# Binder positions and side chains at the interface with a peptide chain release factor-like protein

The target is a peptide chain release factor-like protein from Akkermansiaceae, possibly one domain of it, and the binder is an 86-residue minibinder.

Target sequence: MPVSPEKLQKLQEMMQRLGVHKNDLEEKFVRGSGKGGQKVNKTNNCVYLTHVPSGIVIRCHCEREREINRYLARRTLCEELDHRLNGAPSPRQLELKRARKRGGQPRSCSITQRKMDAGGEDA

Starting binder sequence: SPFEKFGGESEEEVGERYIVYPLRLGFPPREIIENALKVVERKYPGVSKKDFLRMQIEYFKKKPGMEEIVKLLEEKLKEVEEEEAQ

The predicted pose of the binder on its target:
């Protein structure tokens, strides 16, 4: 199982607390930027997640499995919103803590901002 | 309610999500209002721009500290009313 039920439940609780509604999420799956013959790089496992009320766009291609990237994108979105709204640790700070515990390198999604004044054109 | 088509949301909930939320994030209020109108048109097709603006003005007039956004909503309402009067 790629993401534990406990992690999914915690994510749902965080989304509720931050007012992140599923109806405000727009999600696209694309091929990763990989080159050559790797099968994982030729599947649509890269996740673009847009939160319409904030204009935050998360690009996640940290893992091979799309469902893990979907989870990571939503967690990153919630952490970024919690940081901006409530002063909680940023997604970067939280990933550094997680990387220290596992003894590895930080994984992070790309976070960008869609222009508010152009936001209606792609709808 | 005209907002029920997309999940049963009240005009207050729409105002909190598409006006208050981006204000808390520091977006310019005029851009927020333009974006909110585009979102309403796409997600709540039974709600006119005028009705949406009137609902939001009434809601935010009751809230302390929202005087600037009310002023800008009123300005936008006048623009929309002038466009539709032709």

All structures and outcomes here are computed, not measured: each mutation's effect comes from comparing how a structure prediction model scores the interfaces.

## Helix 2 beside Asp24, Val52 and Pro53

The first design carries one mutation, p.Tyr18Phe, in binder helix 2. In terms of binding, it is predicted to be an improvement over the starting design, so it becomes the incumbent. Tyr18 hydrogen-bonds to the target's Asp24 and rests against the target's Val52 and Pro53. Phe18 gives up the hydrogen bond but stays against Val52 and Pro53. A plausible reading is that the aromatic ring matters more here than the hydroxyl, since its neighbors Val52 and Pro53 are nonpolar.

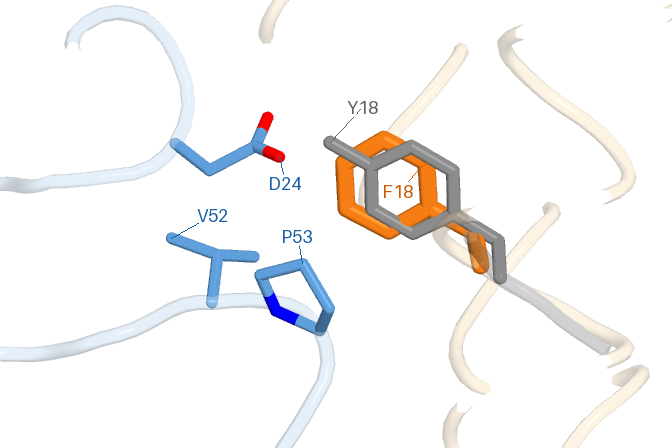
Close-up of p.Tyr18Phe, with the old side chain in gray, the new one in orange and the target's Asp24, Val52 and Pro53 in blue. Dashes in these pictures mark polar contacts in a single prediction; a bond that most other predictions lack is treated as absent in the text.

The next design combines p.Glu9Ser in a loop, p.Arg17Thr in helix 2 and p.Glu31Tyr in helix 3. Relative to the incumbent, it is predicted to bind far worse, and it is dropped. Binder Arg17 sits on the target's His21 and forms a salt bridge with Asp24; Glu31 lies against the target's Met116, while Glu9 only grazes Asn23. With all three changed, the model no longer settles on a reliable placement. Thr17 has no charge to offer Asp24, which may contribute, but the three effects can't be separated.

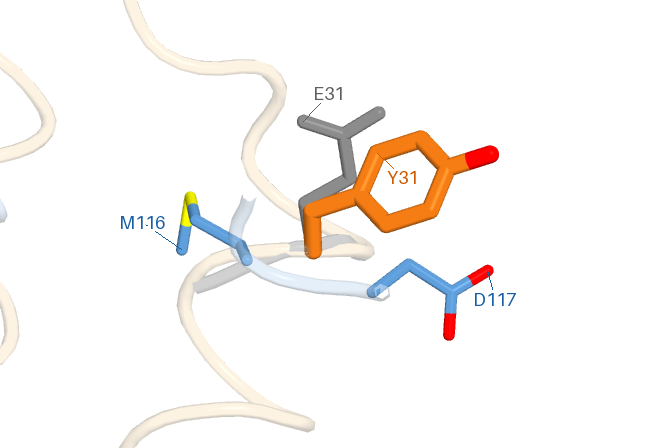
Close-up of p.Glu31Tyr, with the target's Met116 and Asp117.

Now take p.Phe18Gln and p.Pro22Asp, both in helix 2, with p.Asn35Gln in helix 3. With these mutations applied, binding to the target is presumably much reduced, and the incumbent stays. Phe18 covers the target's Val52 and Pro53, while Pro22 and Asn35 both touch Met116. None of those contacts can be relied on in the new prediction. Putting a polar side chain and a charged one where Phe and Pro met nonpolar target residues is a likely part of the problem, though the design doesn't show which mutation costs most.

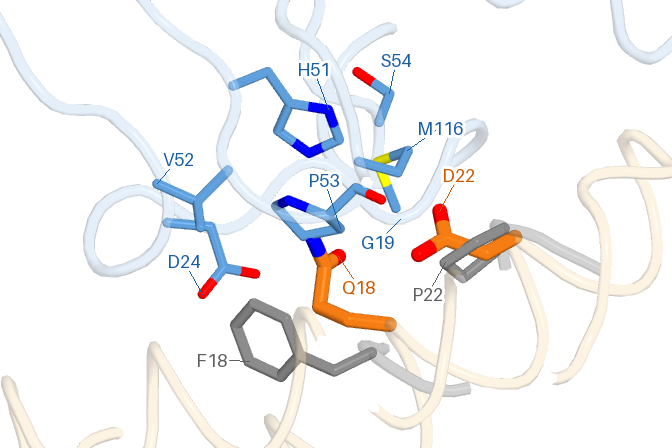
Close-up of p.Phe18Gln and p.Pro22Asp, laid onto the earlier design's pose, with the target's Gly19, Asp24, His51, Val52, Pro53, Ser54 and Met116.

Would a flexible nonpolar side chain do instead? This design has p.Phe18Met and p.Leu25Met, both in helix 2. In terms of binding, the pair is predicted to be a large step backward from the incumbent, so neither is kept. Leu25 lies against the target's Ser54, Arg84 and Leu85, and Phe18 holds its usual place by Val52 and Pro53. The variant has no dependable docked arrangement. Met is nonpolar too, so greasiness alone is probably not enough; the lost ring at 18 and the changed shape at 25 are both candidates.

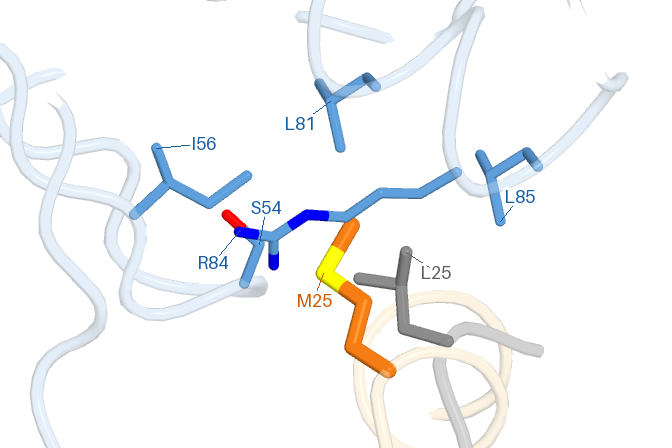
Close-up of p.Leu25Met, with the target's Ser54, Ile56, Leu81, Arg84 and Leu85.

## Helix 3 near Met116 and Ala118

The next design has only p.Glu31Leu. Relative to the incumbent, it is predicted to bind less well, and Glu31 stays. Both Glu31 and Leu31 lie against the target's Met116, so the listed contacts don't explain the loss. It is a useful caution: a nonpolar residue placed next to a nonpolar target residue is not automatically a gain.

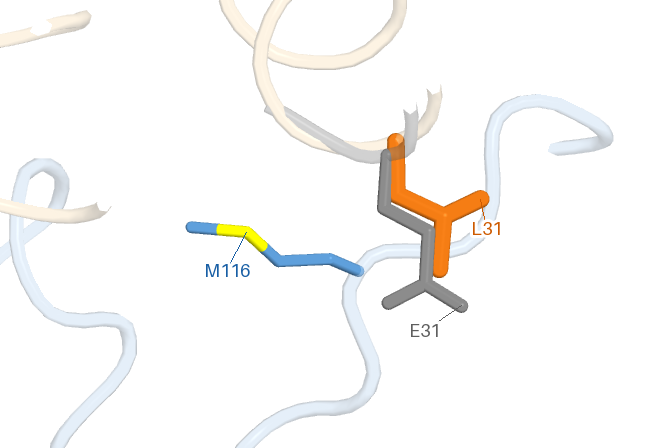
Close-up of p.Glu31Leu, with the target's Met116.

Another design pairs p.Pro22Val in helix 2 with p.Glu31Ile in helix 3. With both applied, binding is presumably much reduced, and the incumbent is unchanged. Pro22 and Glu31 approach the target's Met116 from different helices, and after the change neither has a trustworthy position. Both new side chains are branched and nonpolar, and they may fit poorly around Met116, but this design can't divide the blame.

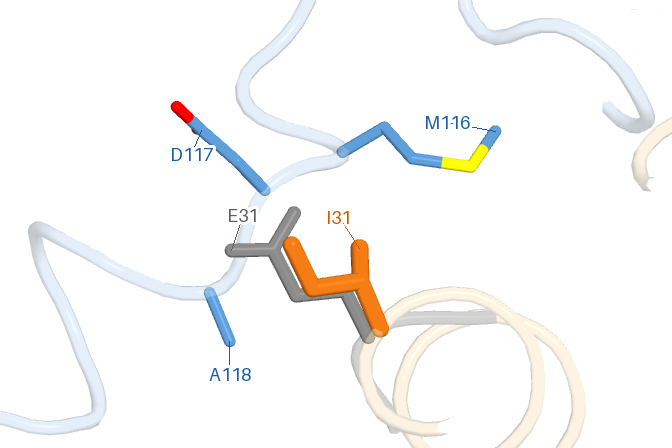
Close-up of p.Glu31Ile, with the target's Met116, Asp117 and Ala118.

Further along helix 3, consider p.Lys38Glu alone. In terms of binding, it is predicted to be neither a gain nor a loss relative to the incumbent, and it is not carried forward. Lys38 makes only marginal contact with the target's Ala118, and Glu38 has no lasting contact at all. Even a full charge reversal seems to matter little here, presumably because the side chain has so little to do with the target.

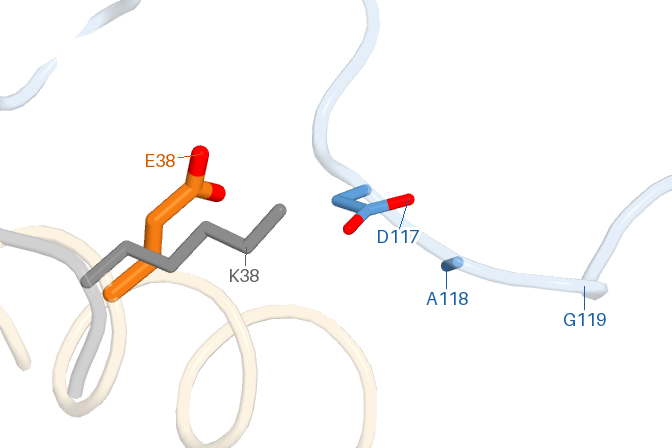
Close-up of p.Lys38Glu, with the target's Asp117, Ala118 and Gly119.

## The middle of helix 2, by Leu18, His51 and Leu85

The single mutation here is p.Tyr21Gln. Relative to the incumbent, it is predicted to bind far worse, so Tyr21 remains. Tyr21 does two jobs: its side chain hydrogen-bonds to the backbone of the target's Leu18, and its ring lies against His51, Leu81 and Leu85. With Gln21 the predicted placement is no longer reliable. Gln is polar and could still hydrogen-bond, so the missing aromatic surface is the likelier cause. Because nothing else changes, the loss belongs to this position.

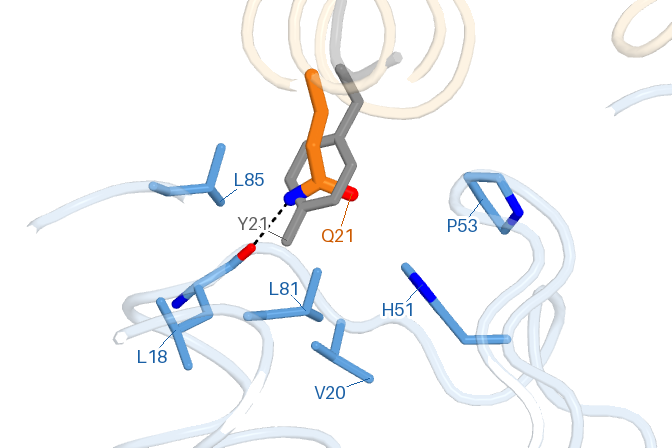
Close-up of p.Tyr21Gln, with the target's Leu18, Val20, His51, Pro53, Leu81 and Leu85.

The next design makes three changes in helix 2: p.Phe18Tyr, p.Arg24Ala and p.Leu25Phe. With them applied, binding to the target is presumably much reduced, and all three are discarded. Arg24 rests on the target's Leu85, and Leu25 reaches Ser54, Arg84 and Leu85; the variant keeps no dependable pose. The first mutation simply restores the starting residue, which did dock in the starting design. So the collapse probably needs the changes at 24 or 25, where Ala is much shorter than Arg and Phe bulkier than Leu.

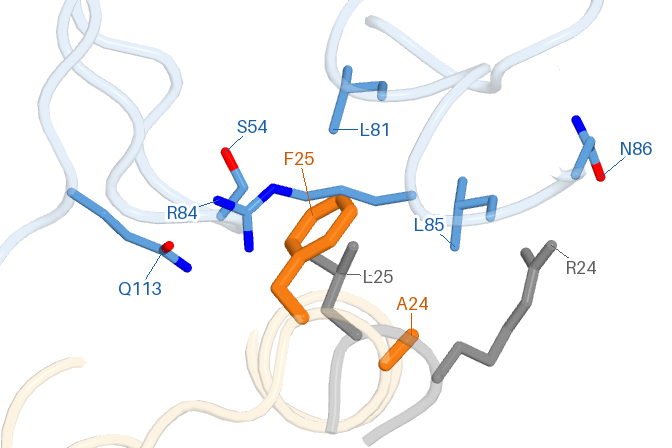
Close-up of p.Leu25Phe and p.Arg24Ala, with the target's Ser54, Leu81, Arg84, Leu85, Asn86 and Gln113.

## The loop after helix 2, by Ser54 and Gln113

This design brings together p.Gly7Lys in helix 1, p.Phe27Tyr in the loop and p.Lys38Asn in helix 3. In terms of binding, the set is predicted to be an improvement over the incumbent, and all three are carried forward. Phe27 lies against the target's Met116. Tyr27 keeps that contact, also touches Ser54 and Gln113, and adds hydrogen bonds to the backbone of Ser54 and to Gln113. Residues 7 and 38 have no steady target contact in the new design. The added hydroxyl is therefore a natural suspect for the gain, but no design tests it alone.

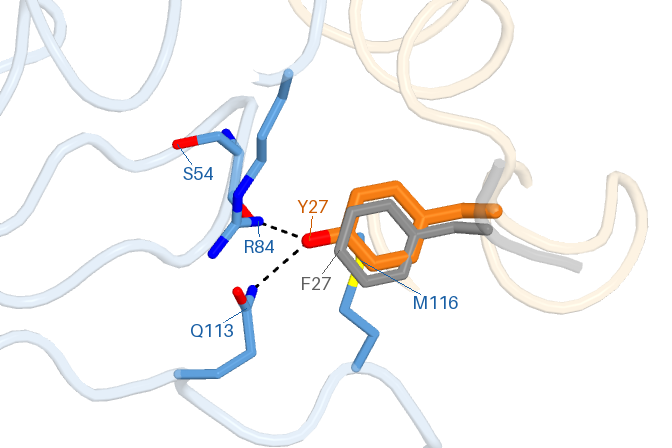
Close-up of p.Phe27Tyr, with the target's Ser54, Arg84, Gln113 and Met116.

## The charged contacts at Asp24 and Glu26

Two basic residues change next: p.Arg17His in helix 2 and p.Lys43His in helix 3. Relative to the incumbent, this design is predicted to bind far worse, and both originals stay. Arg17 pairs with the target's Asp24 and lies along His21. Lys43 pairs with Glu26 and hydrogen-bonds to the backbone of Asn23. The double variant has no pose worth trusting. His is mostly uncharged near neutral pH, so it is a weaker partner for these acids, which fits the result without saying which position matters more.

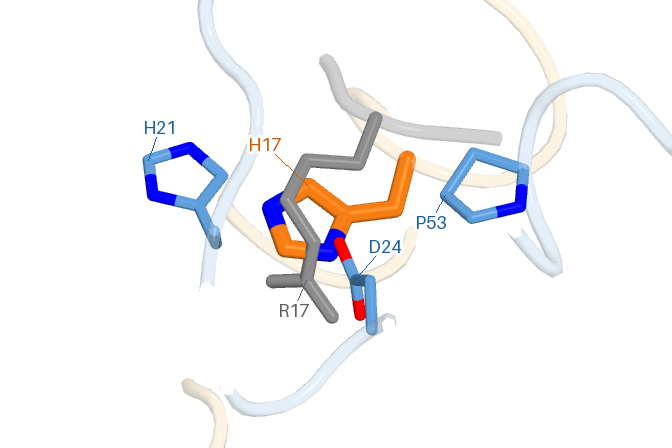
Close-up of p.Arg17His, with the target's His21, Asp24 and Pro53.

The following design joins p.Tyr21Arg in helix 2 to p.Arg42Trp in helix 3. With both applied, binding is presumably much reduced, and the incumbent holds. This time the binder docks differently. Arg21 hydrogen-bonds to His21 and the backbone of Gly19 on the target and forms a salt bridge with Asp24, but Tyr21's contacts with His51 and Leu85 are gone. Trp42 lies on the target's Glu26, Glu27 and Lys28, replacing Arg42's salt bridge with Glu26. New polar contacts evidently don't make up for the loss, perhaps because the aromatic contact and a charge pair both disappear.

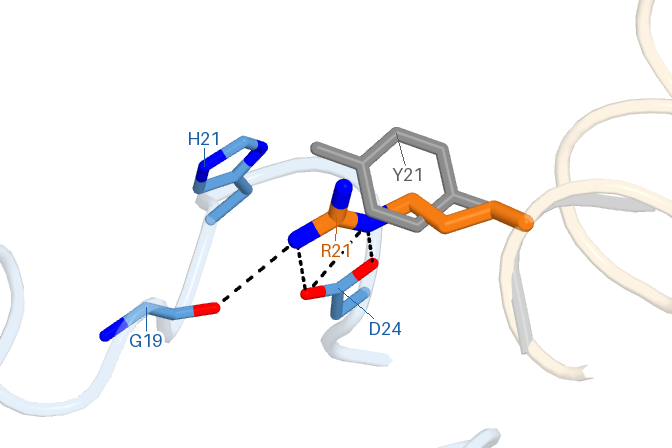
Close-up of p.Tyr21Arg, with the old binder laid onto the new pose and the target's Gly19, His21 and Asp24.

## Helix 1 and the start of helix 2, away from the target

Here the mutations are p.Phe6Ser in helix 1 and p.Val14Ile in helix 2. In terms of binding, the pair is predicted to be an improvement over the incumbent, and both are carried forward. Neither position has a steady target contact before or after, so the contacts don't explain the gain. Any effect would have to be indirect, and the two can't be told apart.

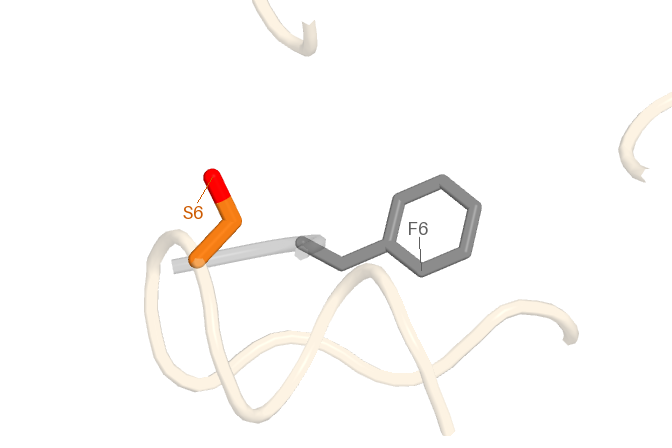
Close-up of p.Phe6Ser, with the old binder laid onto the new pose and no target residue close enough to be drawn.

## Helix 2 and the loop, facing Pro53 and Met116

This design carries p.Phe18Met, p.Pro22Lys and p.Arg24Lys, all in helix 2. Relative to the incumbent, it is predicted to bind far worse, and none is kept. The pose shifts. Met18 only brushes the target's Pro53, where Phe18 met Asp24, Val52 and Pro53; Lys24 has a weak hold on Leu85; Lys22 still touches Met116. Leu25 loses Leu81, and Tyr27 loses Ser54. At the binder's start, Ser1's backbone hydrogen-bonds to the target's Lys22, while Pro2 and Phe3 reach Leu11 and Leu8. Those gains don't appear to compensate, perhaps because the ring at 18 is missing.

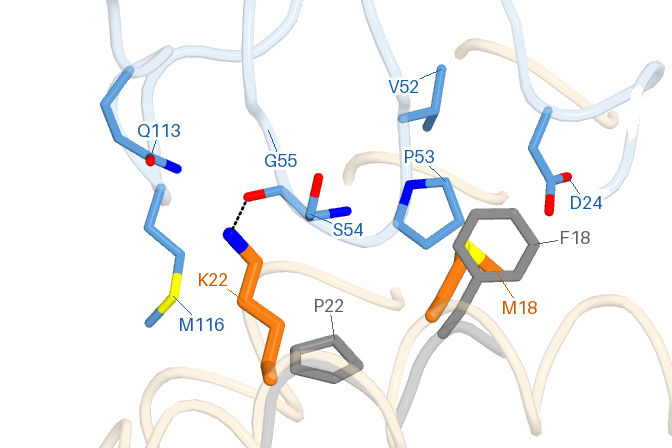
Close-up of p.Pro22Lys and p.Phe18Met, with the target's Asp24, Val52, Pro53, Ser54, Gly55, Gln113 and Met116.

Next comes p.Pro22Val by itself. With it applied, binding to the target is presumably reduced, and Pro22 stays. The contacts point the other way: Val22 keeps Met116 and adds Pro53, and Arg17 now also lies against Asp24. They don't explain the loss, and counting neighbors would have misled here.

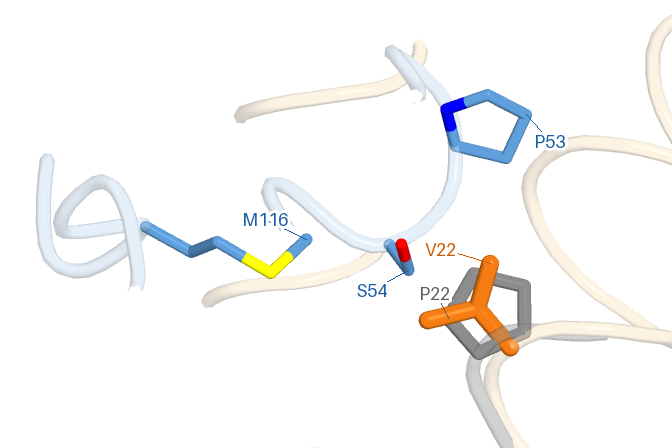
Close-up of p.Pro22Val, with the target's Pro53, Ser54 and Met116.

Another design combines p.Pro22Ala in helix 2, p.Tyr27Met in the loop and p.Asn35Leu in helix 3. In terms of binding, it is predicted to be a large step backward from the incumbent, which stands. All three positions border the target's Met116, and Tyr27 also hydrogen-bonds to Gln113 and the backbone of Ser54. The variant has no reliable placement. Met27 can't replace those side-chain hydrogen bonds, a likely contributor, but the mutations at 22 and 35 may matter as well.

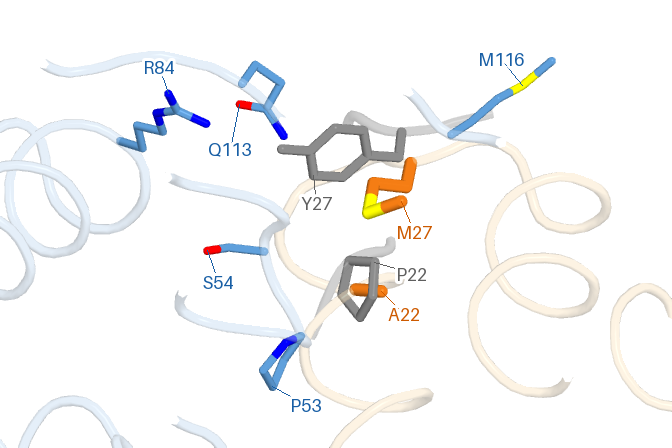
Close-up of p.Tyr27Met and p.Pro22Ala, with the target's Pro53, Ser54, Arg84, Gln113 and Met116.

## The best design

The best design overall is therefore the one with p.Tyr18Phe, p.Gly7Lys, p.Phe27Tyr, p.Lys38Asn, p.Phe6Ser and p.Val14Ile. It is predicted to bind far better than the starting design, with a confidently modelled interface.

Best binder sequence: SPFEKSKGESEEEIGERFIVYPLRLGYPPREIIENALNVVERKYPGVSKKDFLRMQIEYFKKKPGMEEIVKLLEEKLKEVEEEEAQ

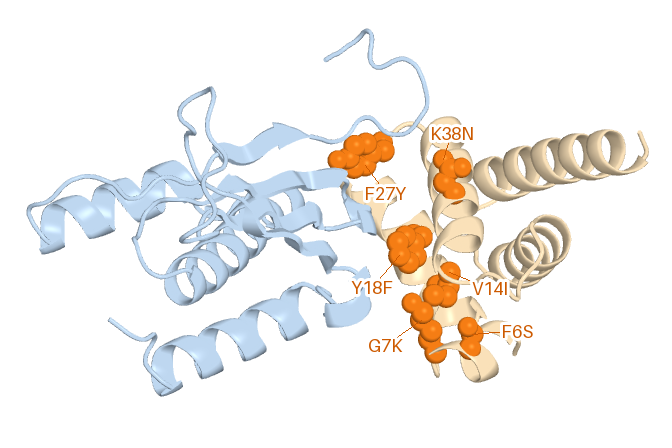
The whole final complex, with the target in pale blue, the binder in pale orange and the side chains that differ from the start as orange spheres.

## What this target wants from a binder

The predictions favor an aromatic, nonpolar side chain at 18, against the target's Val52 and Pro53: Phe is preferred to Tyr, and designs with Gln or Met there do far worse, always alongside other mutations. Position 21 wants Tyr, for both its ring and its hydrogen bond to the backbone of Leu18. Gln alone is predicted to be very costly there, and Arg fares badly in a pair.

Around these two, keep Leu25 and Arg24 by Leu85; every replacement tried sits in a combination predicted to do far worse, so the individual costs are unknown. Keep Pro22 and Glu31 near Met116 and Ala118, since Val and Leu, respectively, are predicted to be worse even alone. Asn35 is also best left as it is, on weaker evidence. Tyr27 looks well suited to Ser54 and Gln113, though its benefit was never isolated.

For the target's acidic Asp24 and Glu26, the predictions favor keeping the basic residues Arg17, Arg42 and Lys43, again judged only from combined mutations. Position 38 appears tolerant, and positions 6, 7 and 14 lie off the interface, where changes can accompany a predicted gain that contacts don't explain. Above all, avoid trading the aromatic residues of helix 2 for polar or flexible ones, and don't assume that an extra contact means a better predicted outcome.